Biochemist: The target is Immunity protein 7: MKITAQAAGGLADEDYQVLEAGFSERPDGSGLAVIFQRDLLAEDPWNGDRRTDDYFSNSYCITLGSGETVYGGLEQITFSGNQGTFNFSDIIASTLGTERQLIVDFQVPGHDLRLFQETLKRIVTWGVPSQVPELYGFR

The starting minibinder is: ERLRLVVVPASPNADPEEREERLFRLVNFYRRLGGLPEVDSAVAPPDPSEVDPSLVVEAFENRQYDPDGRLLGSYLVVIVRE

This is the structural model for those sequences.
């Protein structure tokens, strides 16, 4: 599946202890939007005896639109120029009702894309190590 | 205009207080991208009868899944005017 994103960004919210990044097809947030989030409560990504079934505290999550949220599920993320490629596991792609590969052409200001990439890296490299995707082309 | 996010369980295993923070940020991320007024606060009552339908701006169901695709819980997420 291939889309064009006209908005992208990232935000660390110390008050709500959430780190988030996302993009959308339209500048007003309409069309397909994808939001990535993680918890900011733990300083180390995976350190200690946290419960393995507490996905809120142990894994990033991905929300497509507003209807479906999955914890983990990325196998690989690749950036090349203004293009991002997101590869999901078979199970999560089936759960989301989407293809395994999402290709995004980012038509956004360069600062917004860099902020998205930097924030996304912090999100998906946190938590249970088996859920961290392979990363290529990040700064 | 003052807006409130109401997060209500929509399945027996849902814990709205556990997910309220991420849903609040999710909604405000979308609204910020869209140039819409952000939600000012969030509550997670166990009963949707606390929601006055005449004040509803937007409502949707959010379903949450573990990495194996198993349903962890579902939530009715409602934006209301105060």
């Amino acid at each position: 599946m291939k889309i064009t994103a006209q908005a992208a960004g990232g935000l660390a919210d110390e008050d709500y202890q959430v780190l988030e990044a996302g993009f959308s097809e339209r500048p007003d947030g309409s069309g397909l939007a994808v939001i990535f989030q993680r918890d900011l409560l733990a300083e180390d990504p995976w350190n200690g005896d946290r419960r393995t079934d507490d996905y809120f505290s142990n894994s990033y999550c991905i929300t497509l639109g507003s209807g479906e949220t999955v914890y983990g599920g990325l196998e690989q993320i690749t950036f090349s120029g203004n293009q991002g490629t997101f590869n999901f596991s078979d199970i999560i792609a089936s759960t989301l009702g989407t293809e395994r590969q999402l290709i995004v052409d980012f038509q956004v200001p360069g600062h917004d894309l860099r902020l998205f990439q930097e924030t996304l890296k912090r999100i998906v490299t946190w938590g249970v190590p088996s859920q961290v995707p392979e990363l290529y082309g990040f700064r | 205009e003052r807006l409130r996010l109401v997060v209500v369980p929509a399945s027996p295993n849902a814990d709205p207080e556990e997910r309220e923070e991420r849903l609040f940020r999710l909604v405000n991320f979308y609204r910020r991208l869209g140039g819409l007024p952000e939600v000012d606060s969030a509550v997670a009552p166990p009963d949707p009868s606390e929601v006055d339908p005449s004040l509803v701006v937007e409502a949707f169901e959010n379903r949450q899944y573990d990495p194996d695709g198993r349903l962890l819980g579902s939530y009715l997420v409602v934006i209301v005017r105060e």

Structural biologist: All structures and effects on binding here come from computation, with nothing measured at the bench.

Biochemist: The first trial changes the binder's phenylalanine 29 to methionine. What happens?

Structural biologist: Phe29, in helix 1, covers target Gly9, Glu20, Ala21, Gly22 and Ile35. The replacement is predicted to be harmless, without any gain, so the parent sequence stays. Methionine loses the glycines but keeps the rest, suggesting the ring is dispensable.

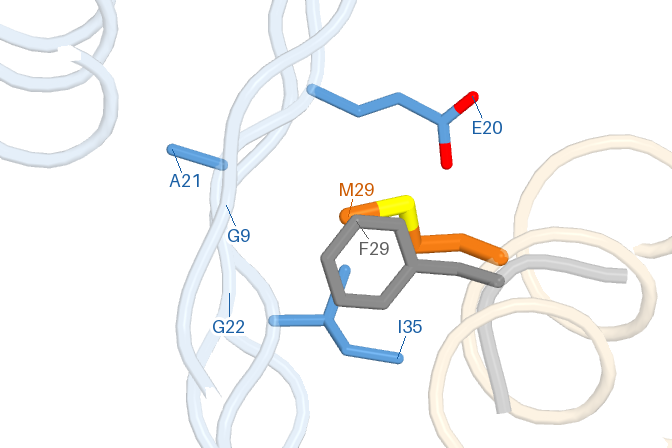
Phenylalanine 29 to methionine near target Glu20 and Ile35, with the old side chain gray, the new orange and target residues blue. Each close-up shows one of several predicted models, with close polar atoms joined by dashes; some don't hold up in repeat predictions, and the text doesn't count them.

Biochemist: What about arginine 25 to alanine, in the same helix?

Structural biologist: Arg25 forms a salt bridge with target Asp13 and lies against Tyr16 and Val18. Predicted affinity increases, making this the parent sequence. Alanine gives up the bridge but keeps the packing, while binder Leu33 gains target Ala7 and Ala8. A small side chain may let the helix settle better.

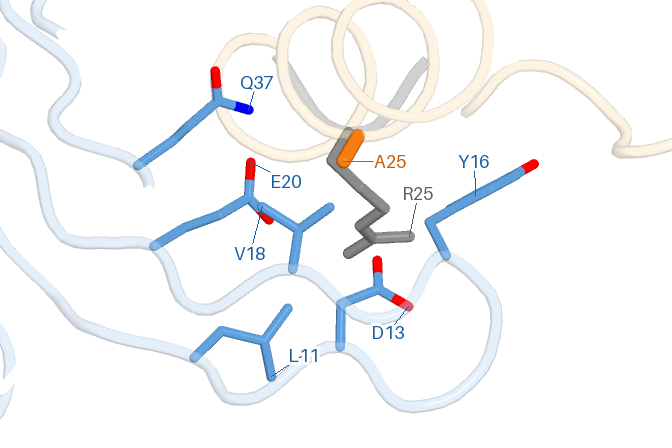
Arginine 25 to alanine near target Asp13, Tyr16 and Val18.

Biochemist: And aspartate 66 to asparagine?

Structural biologist: This binder loop residue rests on target Tyr55. Predicted affinity is essentially unchanged, and the replacement is dropped. Asparagine makes the same contact, so the charge seems unimportant.

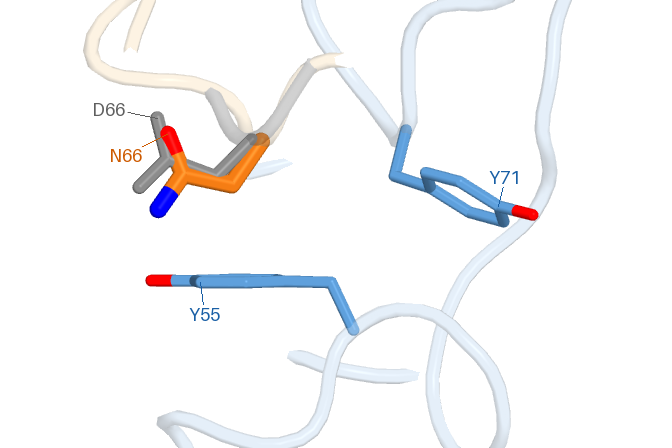
Aspartate 66 to asparagine beside target Tyr55 and Tyr71.

Biochemist: Next come tyrosine 30 to tryptophan, leucine 33 to lysine and phenylalanine 60 to methionine.

Structural biologist: In helix 1, Tyr30 touches target Ala33, and Leu33 meets Ala7, Ala8 and Phe23. Phe60, in strand 3, touches target Ser66. The set is predicted to be harmless but no better, and is not kept. Tryptophan spreads onto target Gly22 through Ser24, lysine hydrogen-bonds to Ala8's backbone, and methionine loses contact. Gains and losses may cancel.

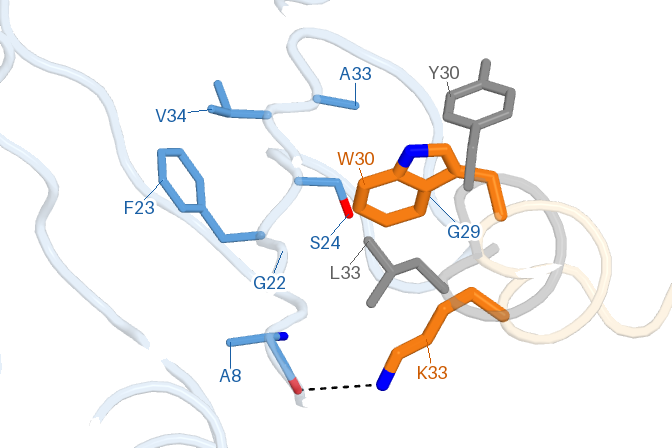
Tyrosine 30 to tryptophan and leucine 33 to lysine near target Ala8, Phe23 and Ala33.

Biochemist: How about alanine 25 to histidine, leucine 33 to tryptophan, serine 41 to tyrosine and glutamine 64 to methionine?

Structural biologist: Ala25 and Leu33 sit as before. Ser41, in strand 2, touches target Tyr16, and Gln64, in strand 3, hydrogen-bonds to target Tyr71. This variant is predicted to bind far more weakly and is discarded. Histidine and tryptophan reach more of the target, tyrosine only grazes it, and methionine cannot keep the hydrogen bond. Added bulk may unseat the helix, though no replacement is isolated.

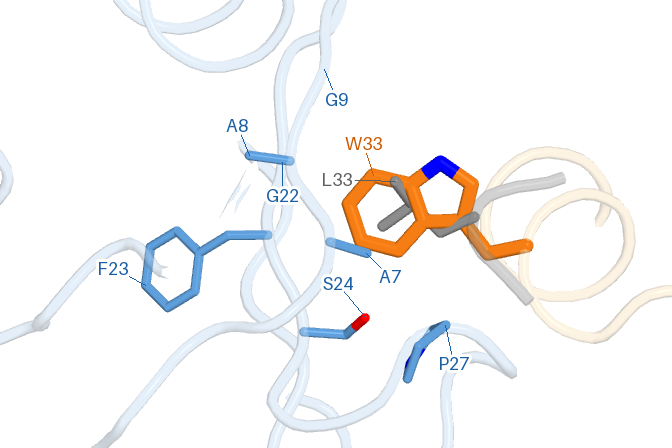
Leucine 33 to tryptophan near target Ala8, Phe23 and Ser24.

Biochemist: Take arginine 19 to glutamine, glutamate 21 to aspartate, alanine 44 to leucine and isoleucine 79 to valine.

Structural biologist: In helix 1, Arg19 leans on target Phe56 and Glu21 on Tyr16; the other two are strand residues without lasting target contact. Together the replacements are expected to enhance affinity, and all enter the parent sequence. Gln19 hydrogen-bonds to target Tyr71, Asp21 stays on Tyr16, and binder Arg22 gains a hydrogen bond to target Gln37. Those bonds may help, but the credit belongs to the set.

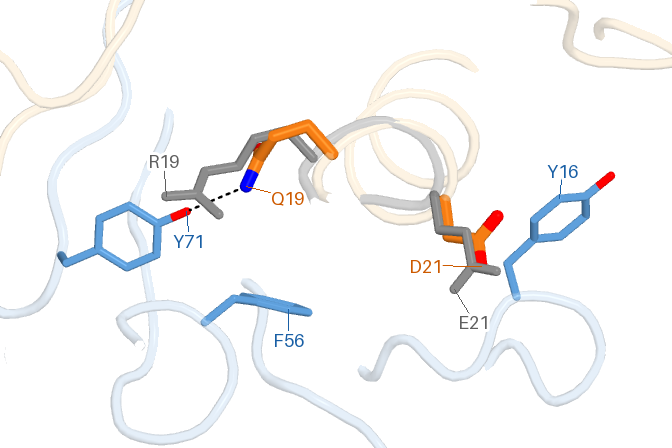
Glutamate 21 to aspartate and arginine 19 to glutamine near target Tyr16, Phe56 and Tyr71.

Biochemist: Then glutamine 19 to asparagine, arginine 22 to valine and glutamate 61 to aspartate?

Structural biologist: Gln19 bonds to target Tyr71, while Arg22 bonds to Gln37 and lies across Phe56, Cys61 and Thr69. Binder Glu61 skims target Ser66 and Gly67. Predicted affinity decreases, so the parent sequence stands. Asparagine loses the Tyr71 bond, and valine keeps only Phe56 and a backbone bond to Gln37. Shorter side chains probably fall short here.

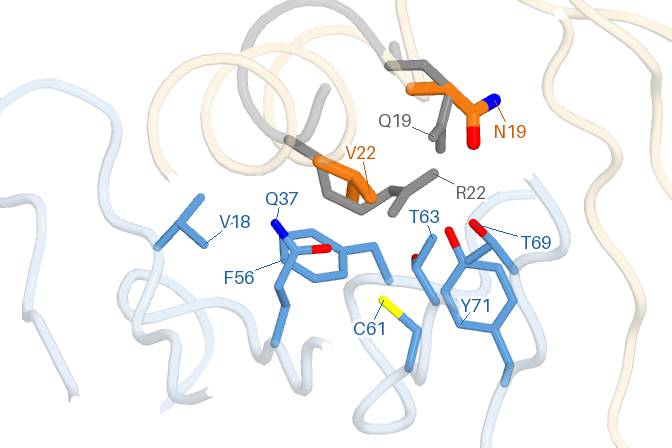
Arginine 22 to valine and glutamine 19 to asparagine near target Gln37, Phe56 and Tyr71.

Biochemist: What of phenylalanine 29 to valine, tyrosine 65 to methionine and leucine 72 to phenylalanine?

Structural biologist: Phe29 covers the patch around target Glu20 and Ile35. Tyr65, in strand 3, pairs its backbone with target Thr69 and Tyr71 and contacts Glu68, Val70 and Thr95. Leu72, in strand 4, meets target Tyr55 and Tyr71. The combination is predicted to be harmful and is rejected. Valine covers less, Phe72 keeps both partners, and methionine loses Glu68 and the Tyr71 bond. Weakened strand pairing is a plausible cause.

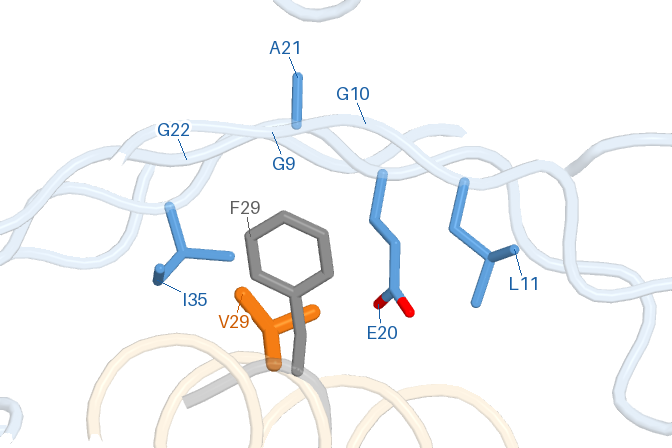
Phenylalanine 29 to valine near target Glu20 and Ile35.

Biochemist: Consider arginine 22 to glutamine, leucine 26 to isoleucine, tyrosine 30 to glutamate and asparagine 62 to histidine.

Structural biologist: Arg22 holds target Gln37, Leu26 contacts Ile35 and Thr63, and Tyr30 covers Ala33 and Ile35. Asn62, in strand 3, hydrogen-bonds to target Gly67 and Thr69. Predicted affinity decreases sharply, and none is retained. Glutamine and histidine still find hydrogen bonds, but isoleucine leaves Ile35 and glutamate hardly reaches it. Losing nonpolar cover there could be costly.

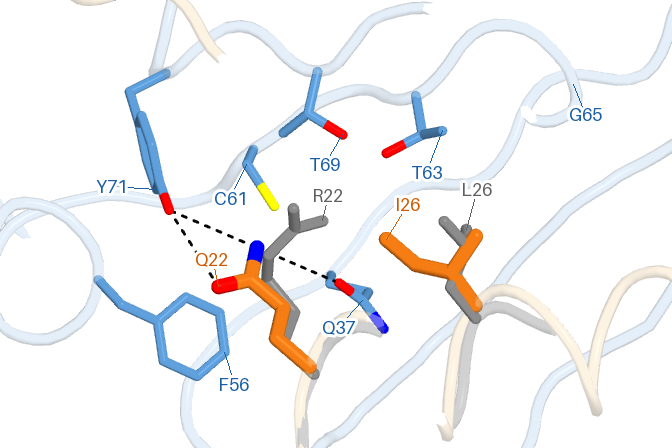
Arginine 22 to glutamine and leucine 26 to isoleucine near target Gln37, Phe56 and Thr63.

Biochemist: And aspartate 21 to tyrosine, glutamine 64 to leucine and tyrosine 65 to valine?

Structural biologist: Asp21 touches target Tyr16, Gln64 bonds to Tyr71, and Tyr65 lies along the strand from Glu68 to Tyr71. These are expected to reduce affinity, so they are left behind. Tyr21 makes little contact, and leucine packs without bonding. Valine preserves backbone pairing but loses target Glu68 and Val70, hinting that pairing alone is insufficient.

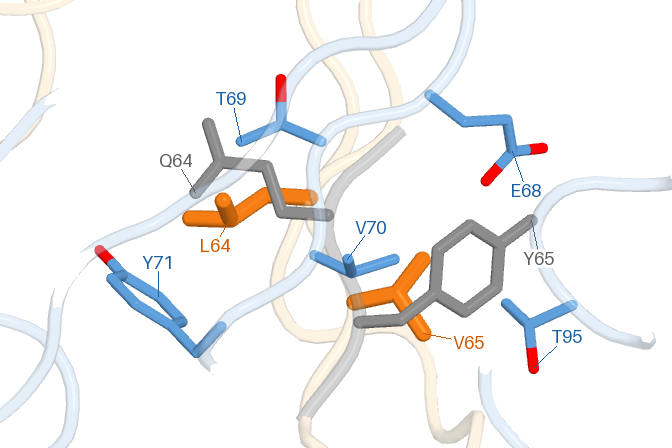
Tyrosine 65 to valine and glutamine 64 to leucine near target Glu68, Val70 and Tyr71.

Biochemist: What follows from phenylalanine 24 to alanine, phenylalanine 29 to glycine and proline 45 to alanine?

Structural biologist: Phe24, in helix 1, touches target Tyr16, and Phe29 spans Gly9 through Leu11, Glu20 through Gly22, and Ile35. Pro45, in strand 2, has no stable contact. The trio is predicted to be helpful and joins the parent sequence. Ala24 keeps Tyr16, and glycine gives up most contact, while binder Arg32 gains a salt bridge with target Glu20. Freed space may help, though that bridge also appears in a variant predicted to be weaker, so the contacts don't fully explain this.

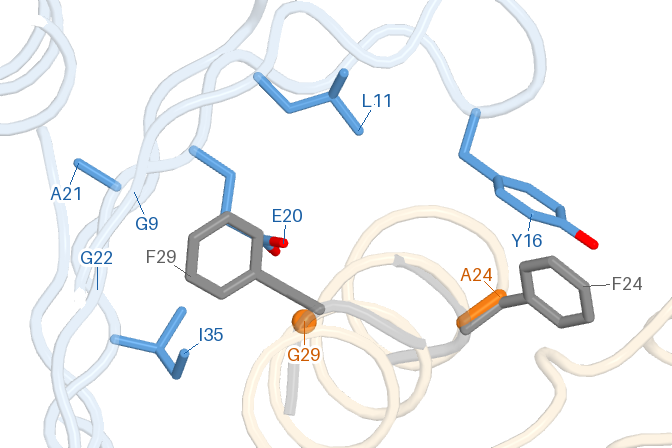
Phenylalanine 29 to glycine and phenylalanine 24 to alanine near target Tyr16, Glu20 and Ile35.

Biochemist: Now glutamate 18 to glutamine, tyrosine 30 to tryptophan, leucine 33 to alanine and tyrosine 65 to arginine.

Structural biologist: Glu18, in helix 1, sits near like-charged target Asp54. Tyr30 and Leu33 cover the target's sheet around Ala33 and Phe23, and Tyr65 contacts Val70 and Thr95. The set is predicted to be very harmful and is abandoned. No reliable binding arrangement emerges, so new contacts are unknown. Tryptophan 30 was tolerated earlier, which casts some suspicion on losing Leu33 or Tyr65.

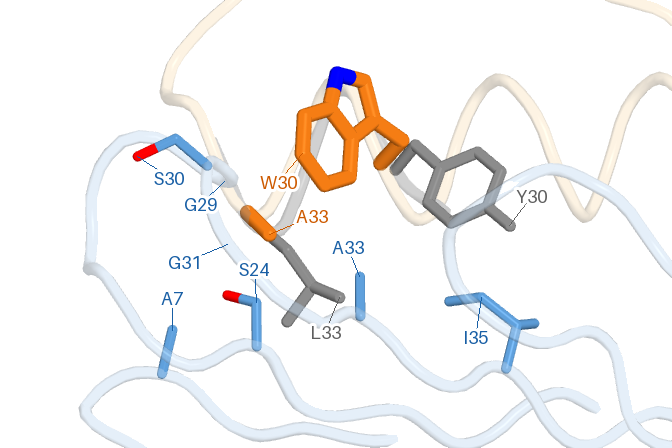
Tyrosine 30 to tryptophan and leucine 33 to alanine, overlaid on the parent sequence's pose near target Ala7, Ala33 and Ile35.

Biochemist: How do aspartate 21 to glycine, arginine 63 to glutamine and glutamine 64 to serine fare?

Structural biologist: Asp21 touches target Tyr16 and Gln64 bonds to Tyr71. Arg63 pairs its backbone with target Gly67 and Thr69 and forms a salt bridge with Glu68. Predicted affinity holds about level, and the parent sequence remains. The bridge goes, and glycine and serine make only faint contact, but Gln63 keeps the backbone pairing, which probably matters more.

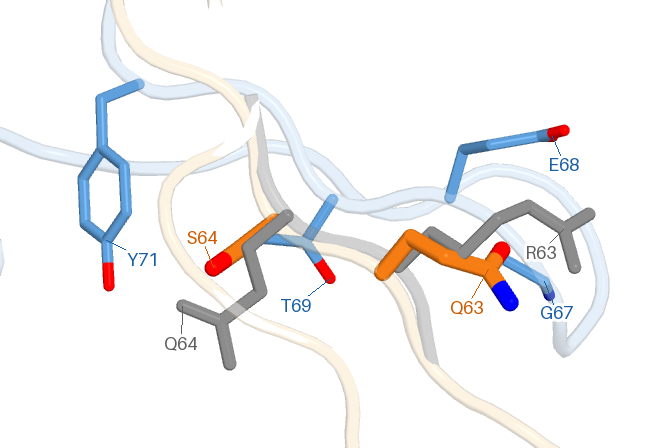
Arginine 63 to glutamine and glutamine 64 to serine near target Glu68, Thr69 and Tyr71.

Biochemist: What about alanine 25 back to arginine, alone?

Structural biologist: Ala25 rests on target Val18. The reversion is predicted to bind more weakly, so alanine stays. Arginine bonds to target Gln17 and Gln37 and forms a salt bridge with Asp39, but binder Arg22 loses Gln37 and Cys61. The long side chain seems to disturb its neighbor.

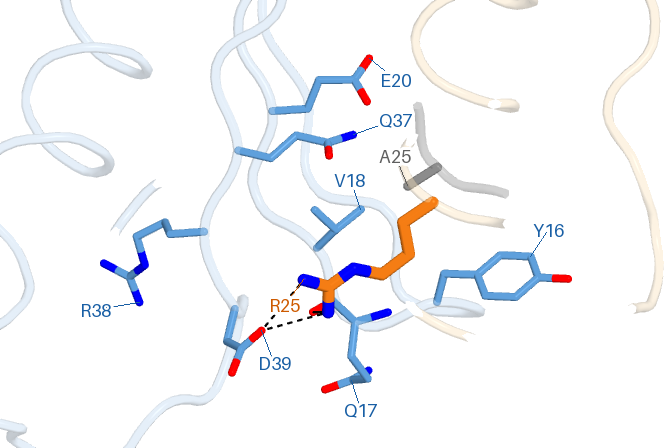
Alanine 25 to arginine near target Val18, Gln37 and Asp39.

Biochemist: And tyrosine 65 to glycine, glycine 69 to arginine and leucine 72 to alanine?

Structural biologist: Tyr65 lies on target Val70 and Thr95, and Leu72 on Tyr55 and Tyr71. Gly69, in a binder loop, brushes target Ile91, Ile92 and Thr95. This is expected to reduce affinity greatly and is not adopted. The complex cannot be modelled with confidence; stripped packing or a crowded loop could be responsible.

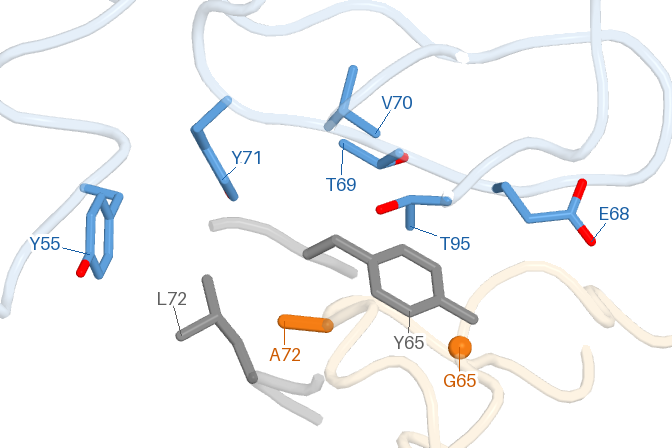
Tyrosine 65 to glycine and leucine 72 to alanine, overlaid on the parent sequence's pose near target Tyr55, Val70 and Tyr71.

Biochemist: What about leucine 26 to serine, glycine 34 to lysine, serine 41 to phenylalanine and asparagine 62 to leucine?

Structural biologist: Leu26 contacts target Ile35 and Thr63, and Asn62 bonds to Gly67 and Thr69. Gly34, in helix 1, skirts the target loop at Gly29, while Ser41 grazes Tyr16. Predicted affinity decreases steeply, leaving the parent sequence in place. Lysine bonds to Gly29 and phenylalanine adds little, while serine loses the packing and leucine the hydrogen bonds. Each of those two probably has the wrong polarity for its site.

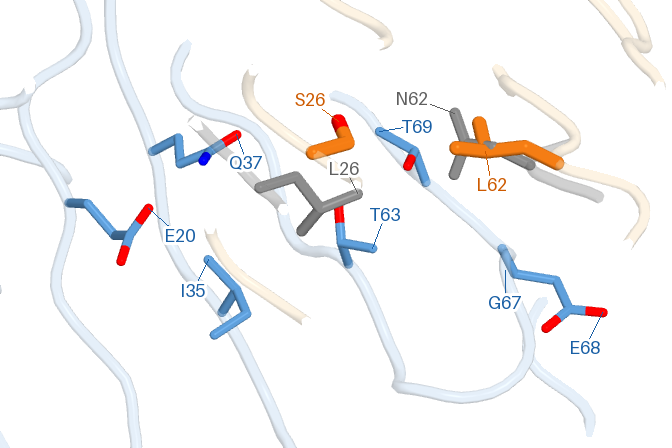
Leucine 26 to serine and asparagine 62 to leucine near target Ile35, Thr63 and Thr69.

Biochemist: Which design is best overall?

Structural biologist: It carries Gln19, Asp21, Ala24, Ala25, Gly29, Leu44, Ala45 and Val79, and is predicted to bind far more tightly than the start, with a confidently modelled interface: ERLRLVVVPASPNADPEEQEDRLAALVNGYRRLGGLPEVDSAVLAPDPSEVDPSLVVEAFENRQYDPDGRLLGSYLVVVVRE

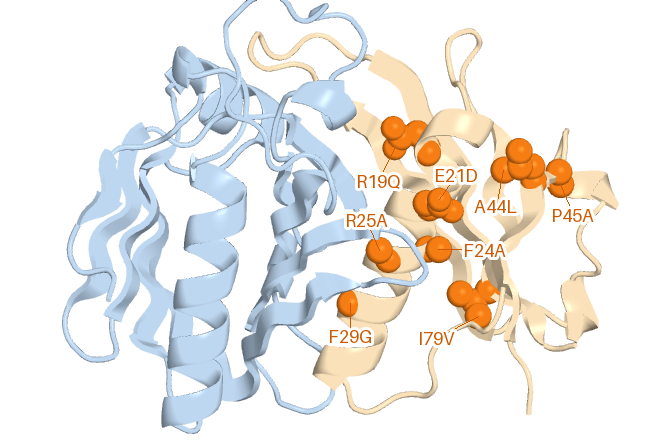
The final complex, with the target pale blue, the binder pale orange and changed side chains as orange spheres.

Biochemist: What does this target want from a binder?

Structural biologist: The predictions favor a helix across its sheet and a strand paired with its Gly67 to Tyr71 segment. On the helix, they favor long, polar Arg22 reaching target Gln37, Gln19 bonding to Tyr71, and Leu26 and Tyr30 covering Ile35. Binder position 25 does best small, and 24 and 29 need no rings.

On the strand, they favor Asn62 for hydrogen bonds, backbone pairing at 63 and 65, and Tyr65's ring against target Val70 and Thr95. Every variant replacing Arg22, Leu26, Asn62 or Tyr65 is predicted to bind more weakly, though always with other replacements present. Avoid bulk at 25, lost packing at 26 or 65, and assuming that another salt bridge means a better design.